The binder covers a patch of acyl-coenzyme A thioesterase THEM4 from Omnitrophica bacterium, where exposed hydrophobic strand residues lie between a lysine- and arginine-rich turn and the target's N-terminal tail. The binder is a helical, 92-residue minibinder with many acidic side chains. All structures and binding effects here are computed, and none is an experimental measurement.

Target sequence, possibly one domain of the protein: MKKLELKDDGFCFVCGKKNRFGLKIDFTLEKPDKISCEFTPQKQHQGYANIVHGGIIGLILDEAMVQLLWKQGKLAVTADFQMRLREAAYTGEKLNFCARITKRKKRLIHTEATCCNMRGGIIAHAQAKCVLV

Starting binder: GDDDDDDEDDEILAEISDAFANGNDNDSVRRRARAFFARVVDDDDDDEPLFYAAFLRLARRESVDVIFRLAPFFPPKNQRRARALALALANQ

Predicted starting complex, target first:
Amino acid sequence: MKKLELKDDGFCFVCGKKNRFGLKIDFTLEKPDKISCEFTPQKQHQGYANIVHGGIIGLILDEAMVQLLWKQGKLAVTADFQMRLREAAYTGEKLNFCARITKRKKRLIHTEATCCNMRGGIIAHAQAKCVLV
Amino acid sequence: GDDDDDDEDDEILAEISDAFANGNDNDSVRRRARAFFARVVDDDDDDEPLFYAAFLRLARRESVDVIFRLAPFFPPKNQRRARALALALANQ
């Protein structure tokens, strides 16, 4: 019978370097509890014409929060994810993402993340509960 | 610290799961299993994600048949979900 394996094989849709259909985003650890990245969505990431699909924003926000834990040597899975979209993001525009740890209770880590455009607009804000495995 | 607590929990889980896997789950081991899962998943607000964390840690370590044998040792409110998740894993 098969055990559950949680391993990185390079095919993560967000950060995987071997996934030719992925976003290939590099995350930078700014502080022990803060991470960031940049991404410029293209036509293939749109929902309605020229508007970035909100799910793409959500994927990057979620990955940023997990990547923050991964870079601290912690393997985690997202157990709860909530996002509020505040403004449209447009394809071709560079977006900035950051995430931070807000608190920990047992093996549950609370995180938050924000996506901003280059004009200072807040595109989205997210909160998650990540479980250490 | 938190890392030391995590290491101790990993050792306790390993002892419990190995005993069940080998058919050596006596009354003492069974009491330890019940106490362990109650401690790691019990929370007024966050028992569902904490249960999920405990289940995933067990599933990474043990086969589905061992998980089924350990399901009765989770808190009563989590036992049905533990069996359902183990069944889903077995069907992959």

At the start, binder helix 1 and an aspartate-rich loop face the target's basic stretch, R104 to R107. Helix 3 lies across target L108, V131, V77 and V133, and its end meets the target's tail. Each candidate mutates the incumbent, the best design so far, and is compared with it.

S63Y is expected to hurt badly. Binder S63 sits in the loop after helix 3, against target M1. A tyrosine ring may be too bulky there, but the candidate cannot be placed reliably on the target, so this is only an inference.

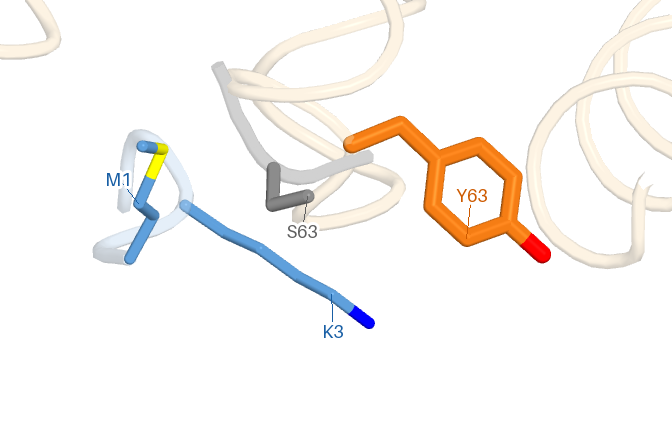
S63Y near target M1 and K3, with the variant laid onto the earlier pose; the old side chain is gray, the new one orange and the target's residues blue. Here and below, any dashes link polar atoms that lie close in one sampled model; a bond that most other predictions lack is treated as absent in the text.

D43Q comes out behind in the prediction. Binder D43, in the acidic loop, forms a salt bridge with target K105, which neutral glutamine cannot do. The lost charge is a plausible cause, although the new pose is uncertain.

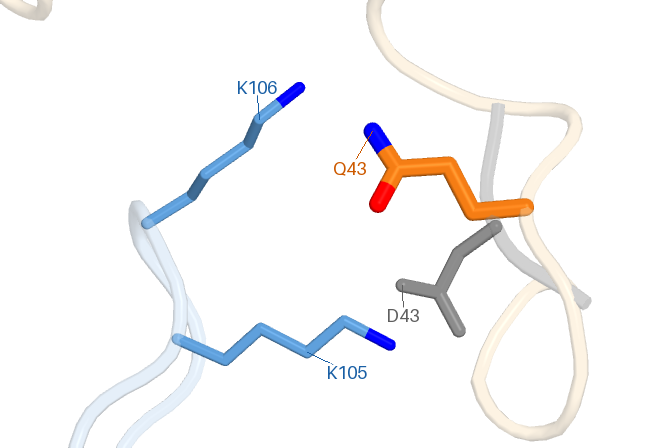
D43Q with target K105 and K106.

E62D is expected to hurt. Binder E62, just past helix 3, only grazes target K3, and aspartate keeps the charge on a shorter side chain. No dependable pose emerges, and so faint a contact does not explain the result.

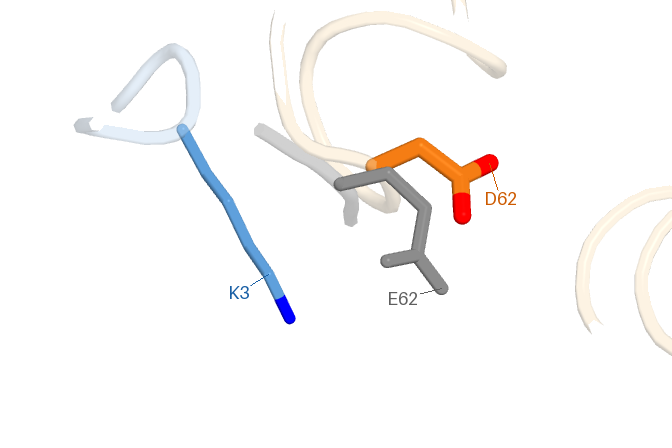
E62D with target K3.

With P49F+L50E+S63P+I67A, the candidate falls behind in the prediction. In the incumbent, binder P49 and L50 on helix 3 rest against target L108 and K106 respectively, S63 meets target M1, and I67 on helix 4 has no lasting target contact. The mutations add a ring, trade a hydrophobic side chain for a charge, stiffen a loop and shrink a helix residue. The pose is unresolved, and none can be blamed individually.

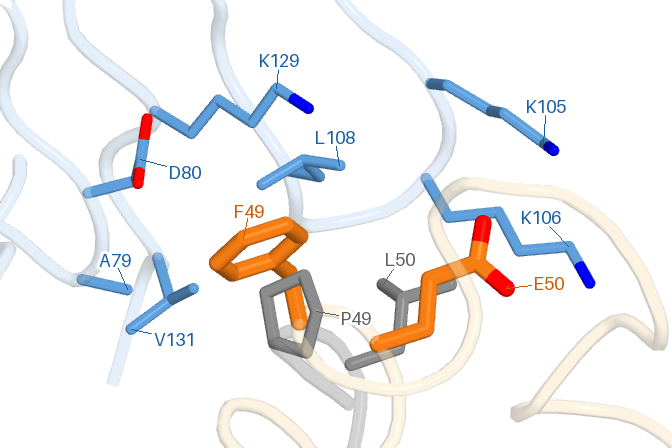
P49F and L50E with target A79, D80, K105, K106, L108, K129 and V131.

V40R comes out far behind in the prediction. Binder V40 on helix 2 brushes target K106. Arginine would bring a positive charge toward an already basic turn, so repulsion is a reasonable guess, with no trustworthy pose to confirm it.

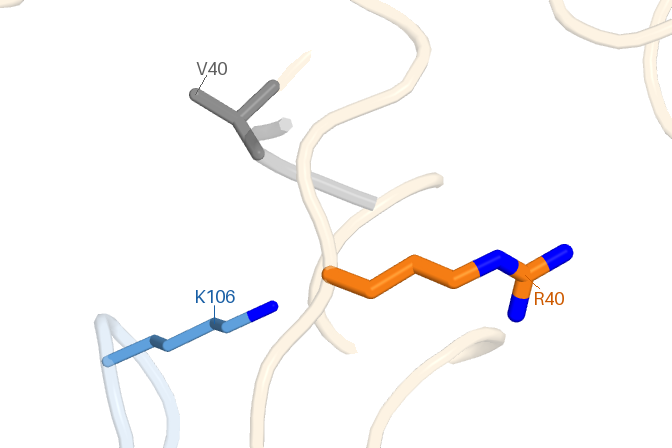
V40R near target K106, with the variant laid onto the earlier pose.

R60F+D65L is expected to hurt. Binder R60 on helix 3 lies against target L4, L6 and V133, while D65 on helix 4 touches target M1. Hydrophobic replacements look reasonable for such partners, but the model cannot settle on a placement, and the two effects cannot be separated.

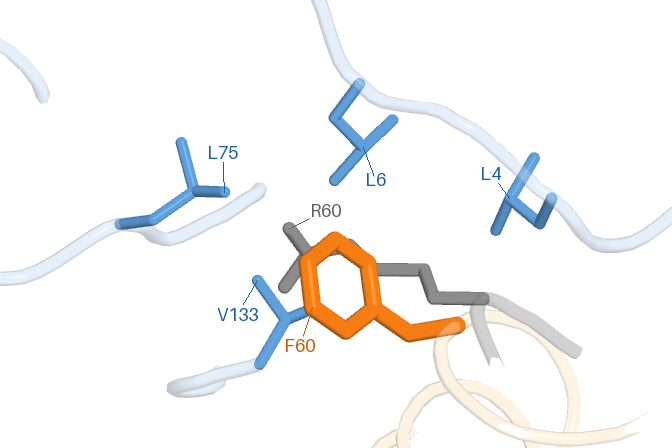
R60F with target L4, L6, L75 and V133.

V41L also comes out behind in the prediction. Binder V41 on helix 2 makes no persistent contact with the target, and the leucine variant's pose is uncertain. Interface contacts offer no explanation.

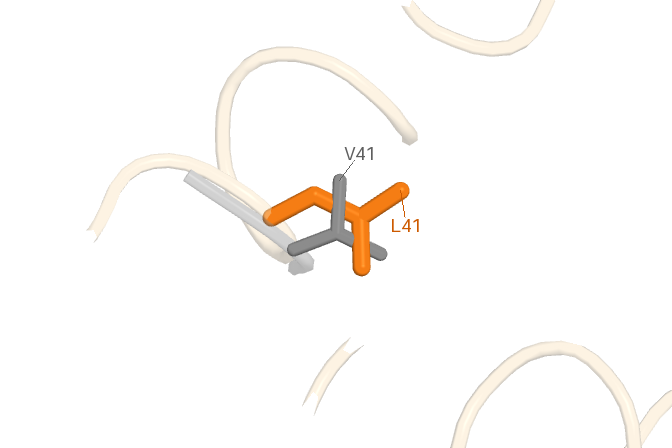
V41L, with no target residue close enough to draw.

D46I is expected to hurt. From the acidic loop, binder D46 pairs with target K105 and K129 and leans on L108. Isoleucine could suit the leucine but offers the lysines no countercharge. That probably matters, though the variant has no reliable pose.

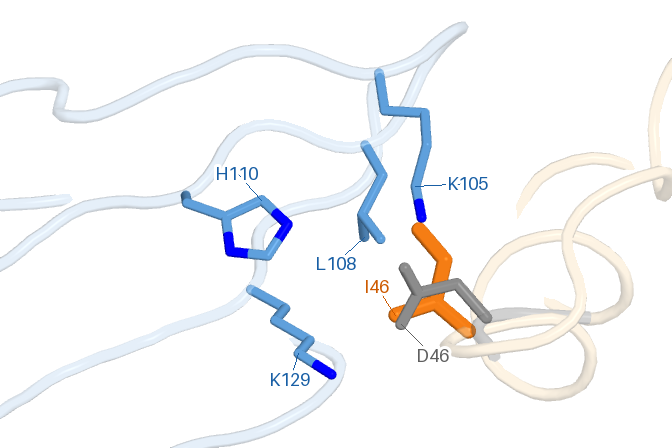
D46I near target K105, L108, H110 and K129, with the variant laid onto the earlier pose.

P49Y comes out far ahead in the prediction and becomes the incumbent. Near the start of helix 3, the binder's proline touched only target L108. Tyrosine keeps that contact and extends to target A79, D80 and K129, while binder Y52 now also rests on A79. The large ring appears to cover strand surface that proline left open. Phenylalanine here was part of a losing candidate, but its companion mutations prevent a fair comparison of the rings.

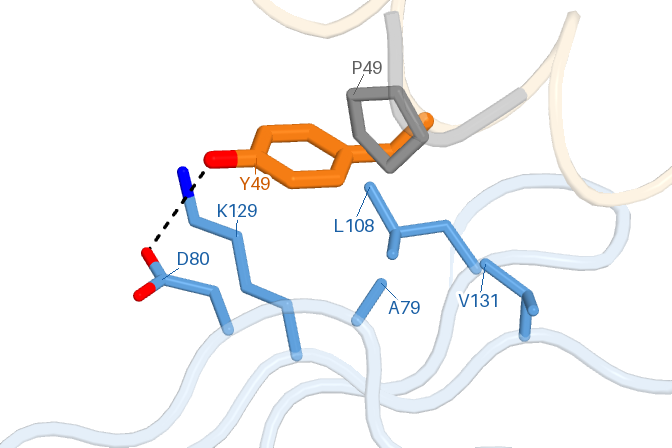
P49Y with target A79, D80, L108, K129 and V131.

E62Q+S63P is expected to help, and both mutations are carried forward. Binder Q62 still skims target K3, while the glutamate's faint touch on K2 is gone. P63 lies against target M1 as serine did. The contacts hardly explain the gain; proline may steady the loop after helix 3, but neither mutation is tested alone.

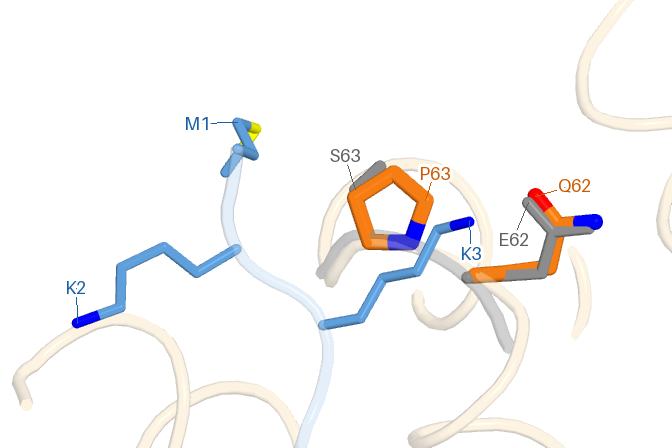
S63P and E62Q with target M1, K2 and K3.

D6E+R57A is expected to hurt substantially. Binder D6 on helix 1 forms salt bridges with target R104 and R107, lies against R107 and makes a backbone hydrogen bond with it. Glutamate keeps only the R104 bridge. On helix 3, alanine relieves the like-charge approach of binder R57 to target R107, but gives up most of its packing on R107 and V133.

Elsewhere, binder D3, A53 and L56 gain contacts with target R104, R107 and L4 respectively, and binder V64 leaves target M1. Both mutations loosen the hold on R107, which may account for the loss, although their shares are unknown.

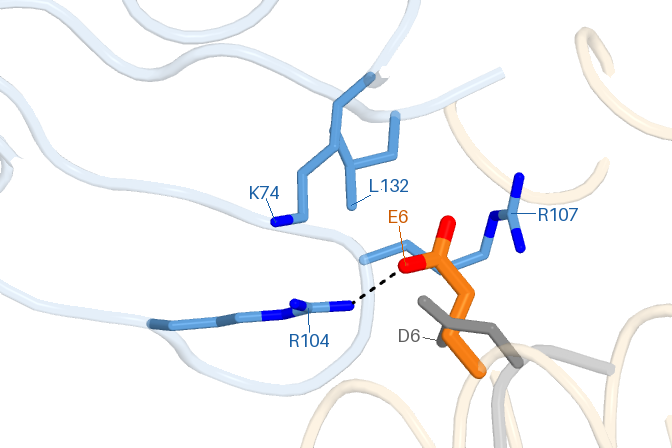
D6E with target K74, R104, R107 and L132.

D42P comes out behind in the prediction. Binder D42, at the start of the acidic loop, makes a backbone hydrogen bond with target K106, whereas proline merely rests against that residue. Binder R39 also loses its hydrogen bond to K106, and D10 its salt bridge to target R107. New bridges from binder D3 and D44, and a hydrogen bond from Y49 to target D80, do not compensate. Proline, rigid and lacking a backbone NH, probably disturbs the fit around the basic turn.

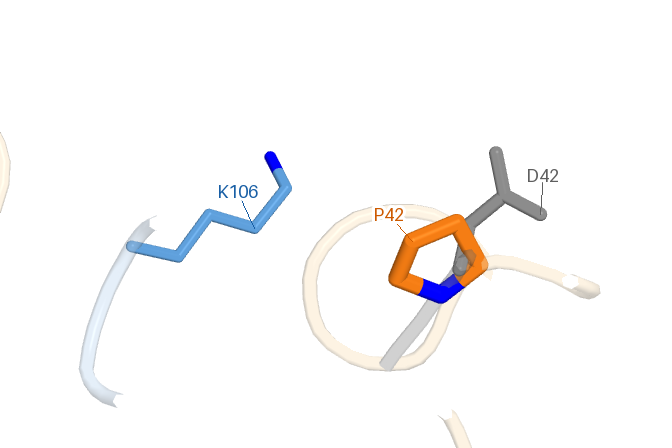
D42P with target K106.

D6W is expected to hurt. The binder's tryptophan keeps the packing and backbone hydrogen bond with target R107 and reaches L132, but the salt bridges to both arginines vanish, and binder D2 comes away from target R104. Binder Y49 and R57 gain hydrogen bonds to target D80 and the V133 backbone. Even so, charge pairing seems worth more here than extra hydrophobic area.

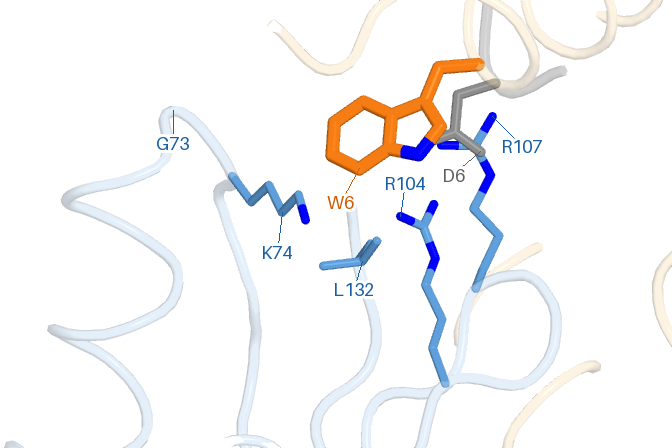
D6W with target G73, K74, R104, R107 and L132.

D43E falls behind in the prediction. Despite keeping the charge, the binder's glutamate no longer holds target K105 or any other target residue. Binder D44 takes over K105 and L50 touches target R107, while D46 loses its bridges to K105 and K129. Both glutamine and glutamate are longer than aspartate, so this position seems to need a short side chain, perhaps as much as a charge.

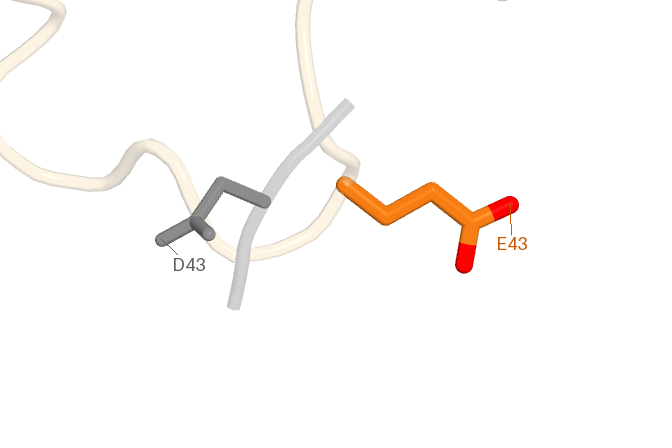
D43E, with the old binder laid onto the new pose and no target residue close enough to draw.

D46E+D47G+R60M+A84S comes out ahead in the prediction and is adopted whole. Binder E46 retains the salt bridges to target K105 and K129 and the contact with L108, and adds a hydrogen bond to H110. M60 meets target L4, L6 and V133 as arginine did, with a flexible, uncharged side chain that should suit them. Binder Y49 hydrogen-bonds to target D80, as it also does in some losing candidates. Positions 47 on helix 3 and 84 on helix 5 stay off the interface. E46 and M60 are plausible contributors, but neither is isolated.

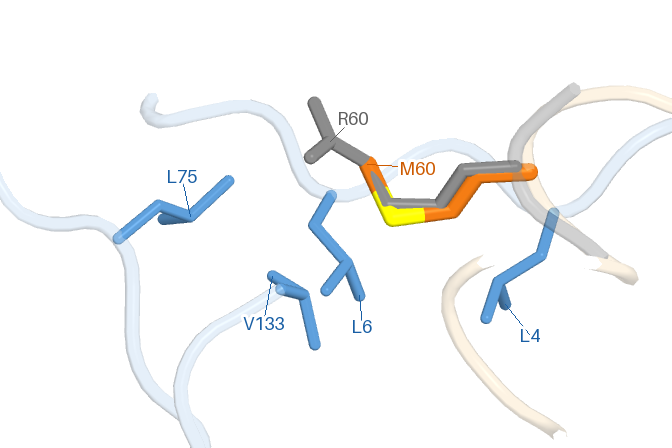
R60M with target L4, L6, L75 and V133.

D42P, now on the updated incumbent, is expected to hurt badly. The binder again loses this position's backbone hydrogen bond with target K106, and proline only grazes K105 and K106. Binder D43 lets go of target K105 and E46 of K129, although D44 picks up K105 and L50 touches R107. The repeat supports the inference that this loop tolerates proline poorly at position 42.

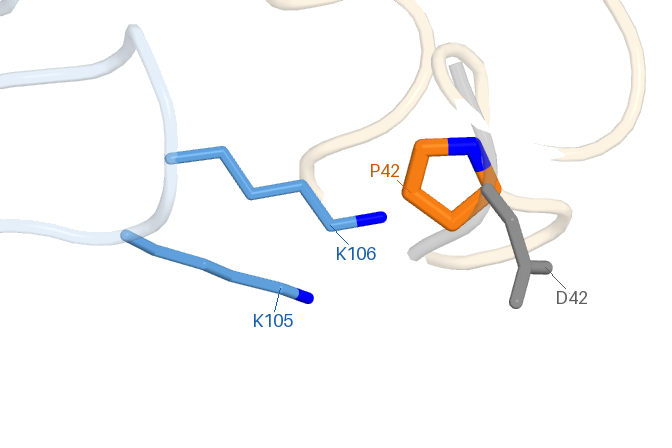
D42P with target K105 and K106.

N78H comes out about level in the prediction and is not kept. Neither side chain at this helix 5 position holds a target contact. In the acidic loop, binder D42 trades its backbone hydrogen bond for salt bridges to target K105 and K106, while D43 and E46 release K105. The loop's acids can apparently exchange partners, so a single lost bridge need not be costly.

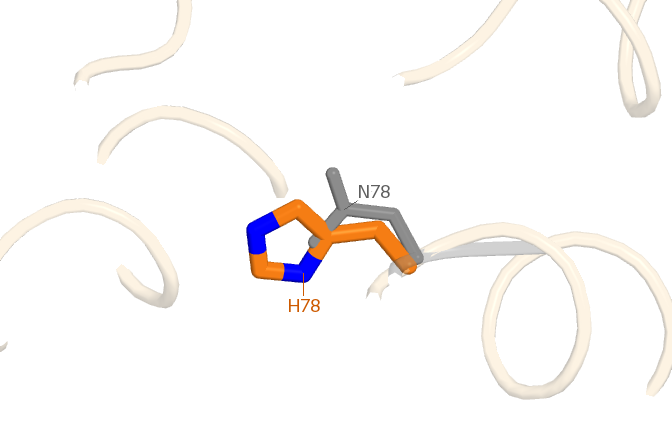
N78H, with no target residue close enough to draw.

D6Y+L56E+A59W+Q62L comes out far behind in the prediction. Binder D6 gives up the charge that pairs with target R104 and R107, and L56 becomes an acid facing hydrophobic target V77 and V133. Binder A59, which touches target L4 and shares a backbone-to-backbone hydrogen bond with it, becomes much bulkier. Q62 only skimmed target K2 and K3. Several of these mutations could be harmful, but the pose is uncertain and the cause cannot be assigned.

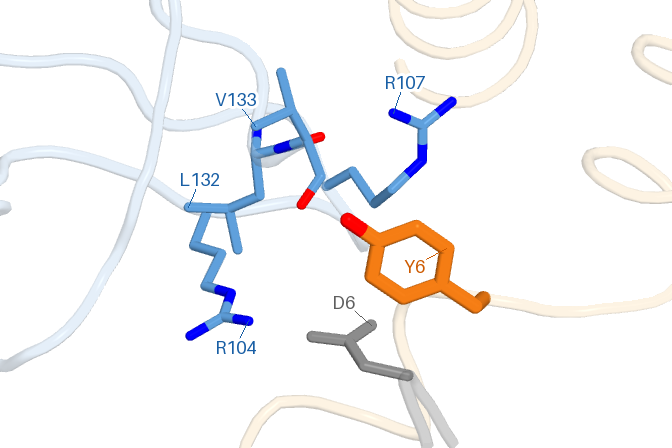
D6Y with target R104, R107, L132 and V133.

The best design overall carries D46E+D47G+P49Y+R60M+E62Q+S63P+A84S. It comes out far ahead of the start in the prediction, with a confidently modelled interface.

Final binder: GDDDDDDEDDEILAEISDAFANGNDNDSVRRRARAFFARVVDDDDEGEYLFYAAFLRLAMRQPVDVIFRLAPFFPPKNQRRARSLALALANQ

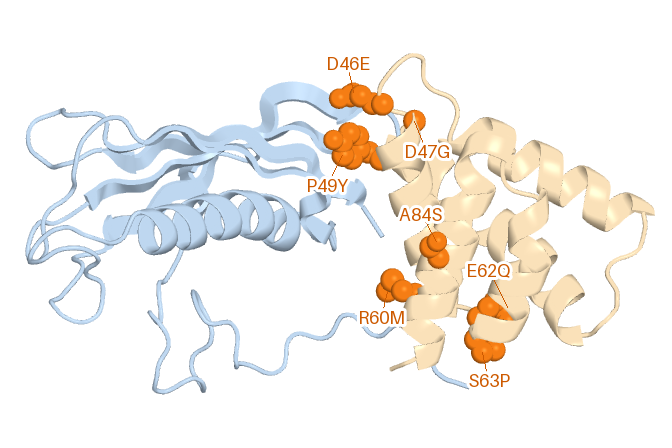
The final complex, with the target pale blue, the binder pale orange and side chains that differ from the start as orange spheres.

Against this target, the predictions favor acids around the basic turn. Binder D6, flanked by D2 and D10, serves target R104 and R107. A short aspartate at binder position 43 faces target K105, and an acid at 46 spans K105 and K129, with glutamate also reaching H110. Binder R39 and D42 make backbone hydrogen bonds with target K106.

On the strands, the clearest predicted gain is tyrosine at binder position 49, covering target A79, D80, L108 and K129. The favored design continues along helix 3 with nonpolar A53, L56 and M60 against target V131, V77, V133, L4 and L6. It keeps R57 against target R107 and V133 despite the like charge, a small A59 at target L4, and P63 at target M1.

The predictions argue against removing the acids at binder positions 6, 43 and 46, lengthening D43, and introducing arginine at 40, proline at 42 or tyrosine at 63.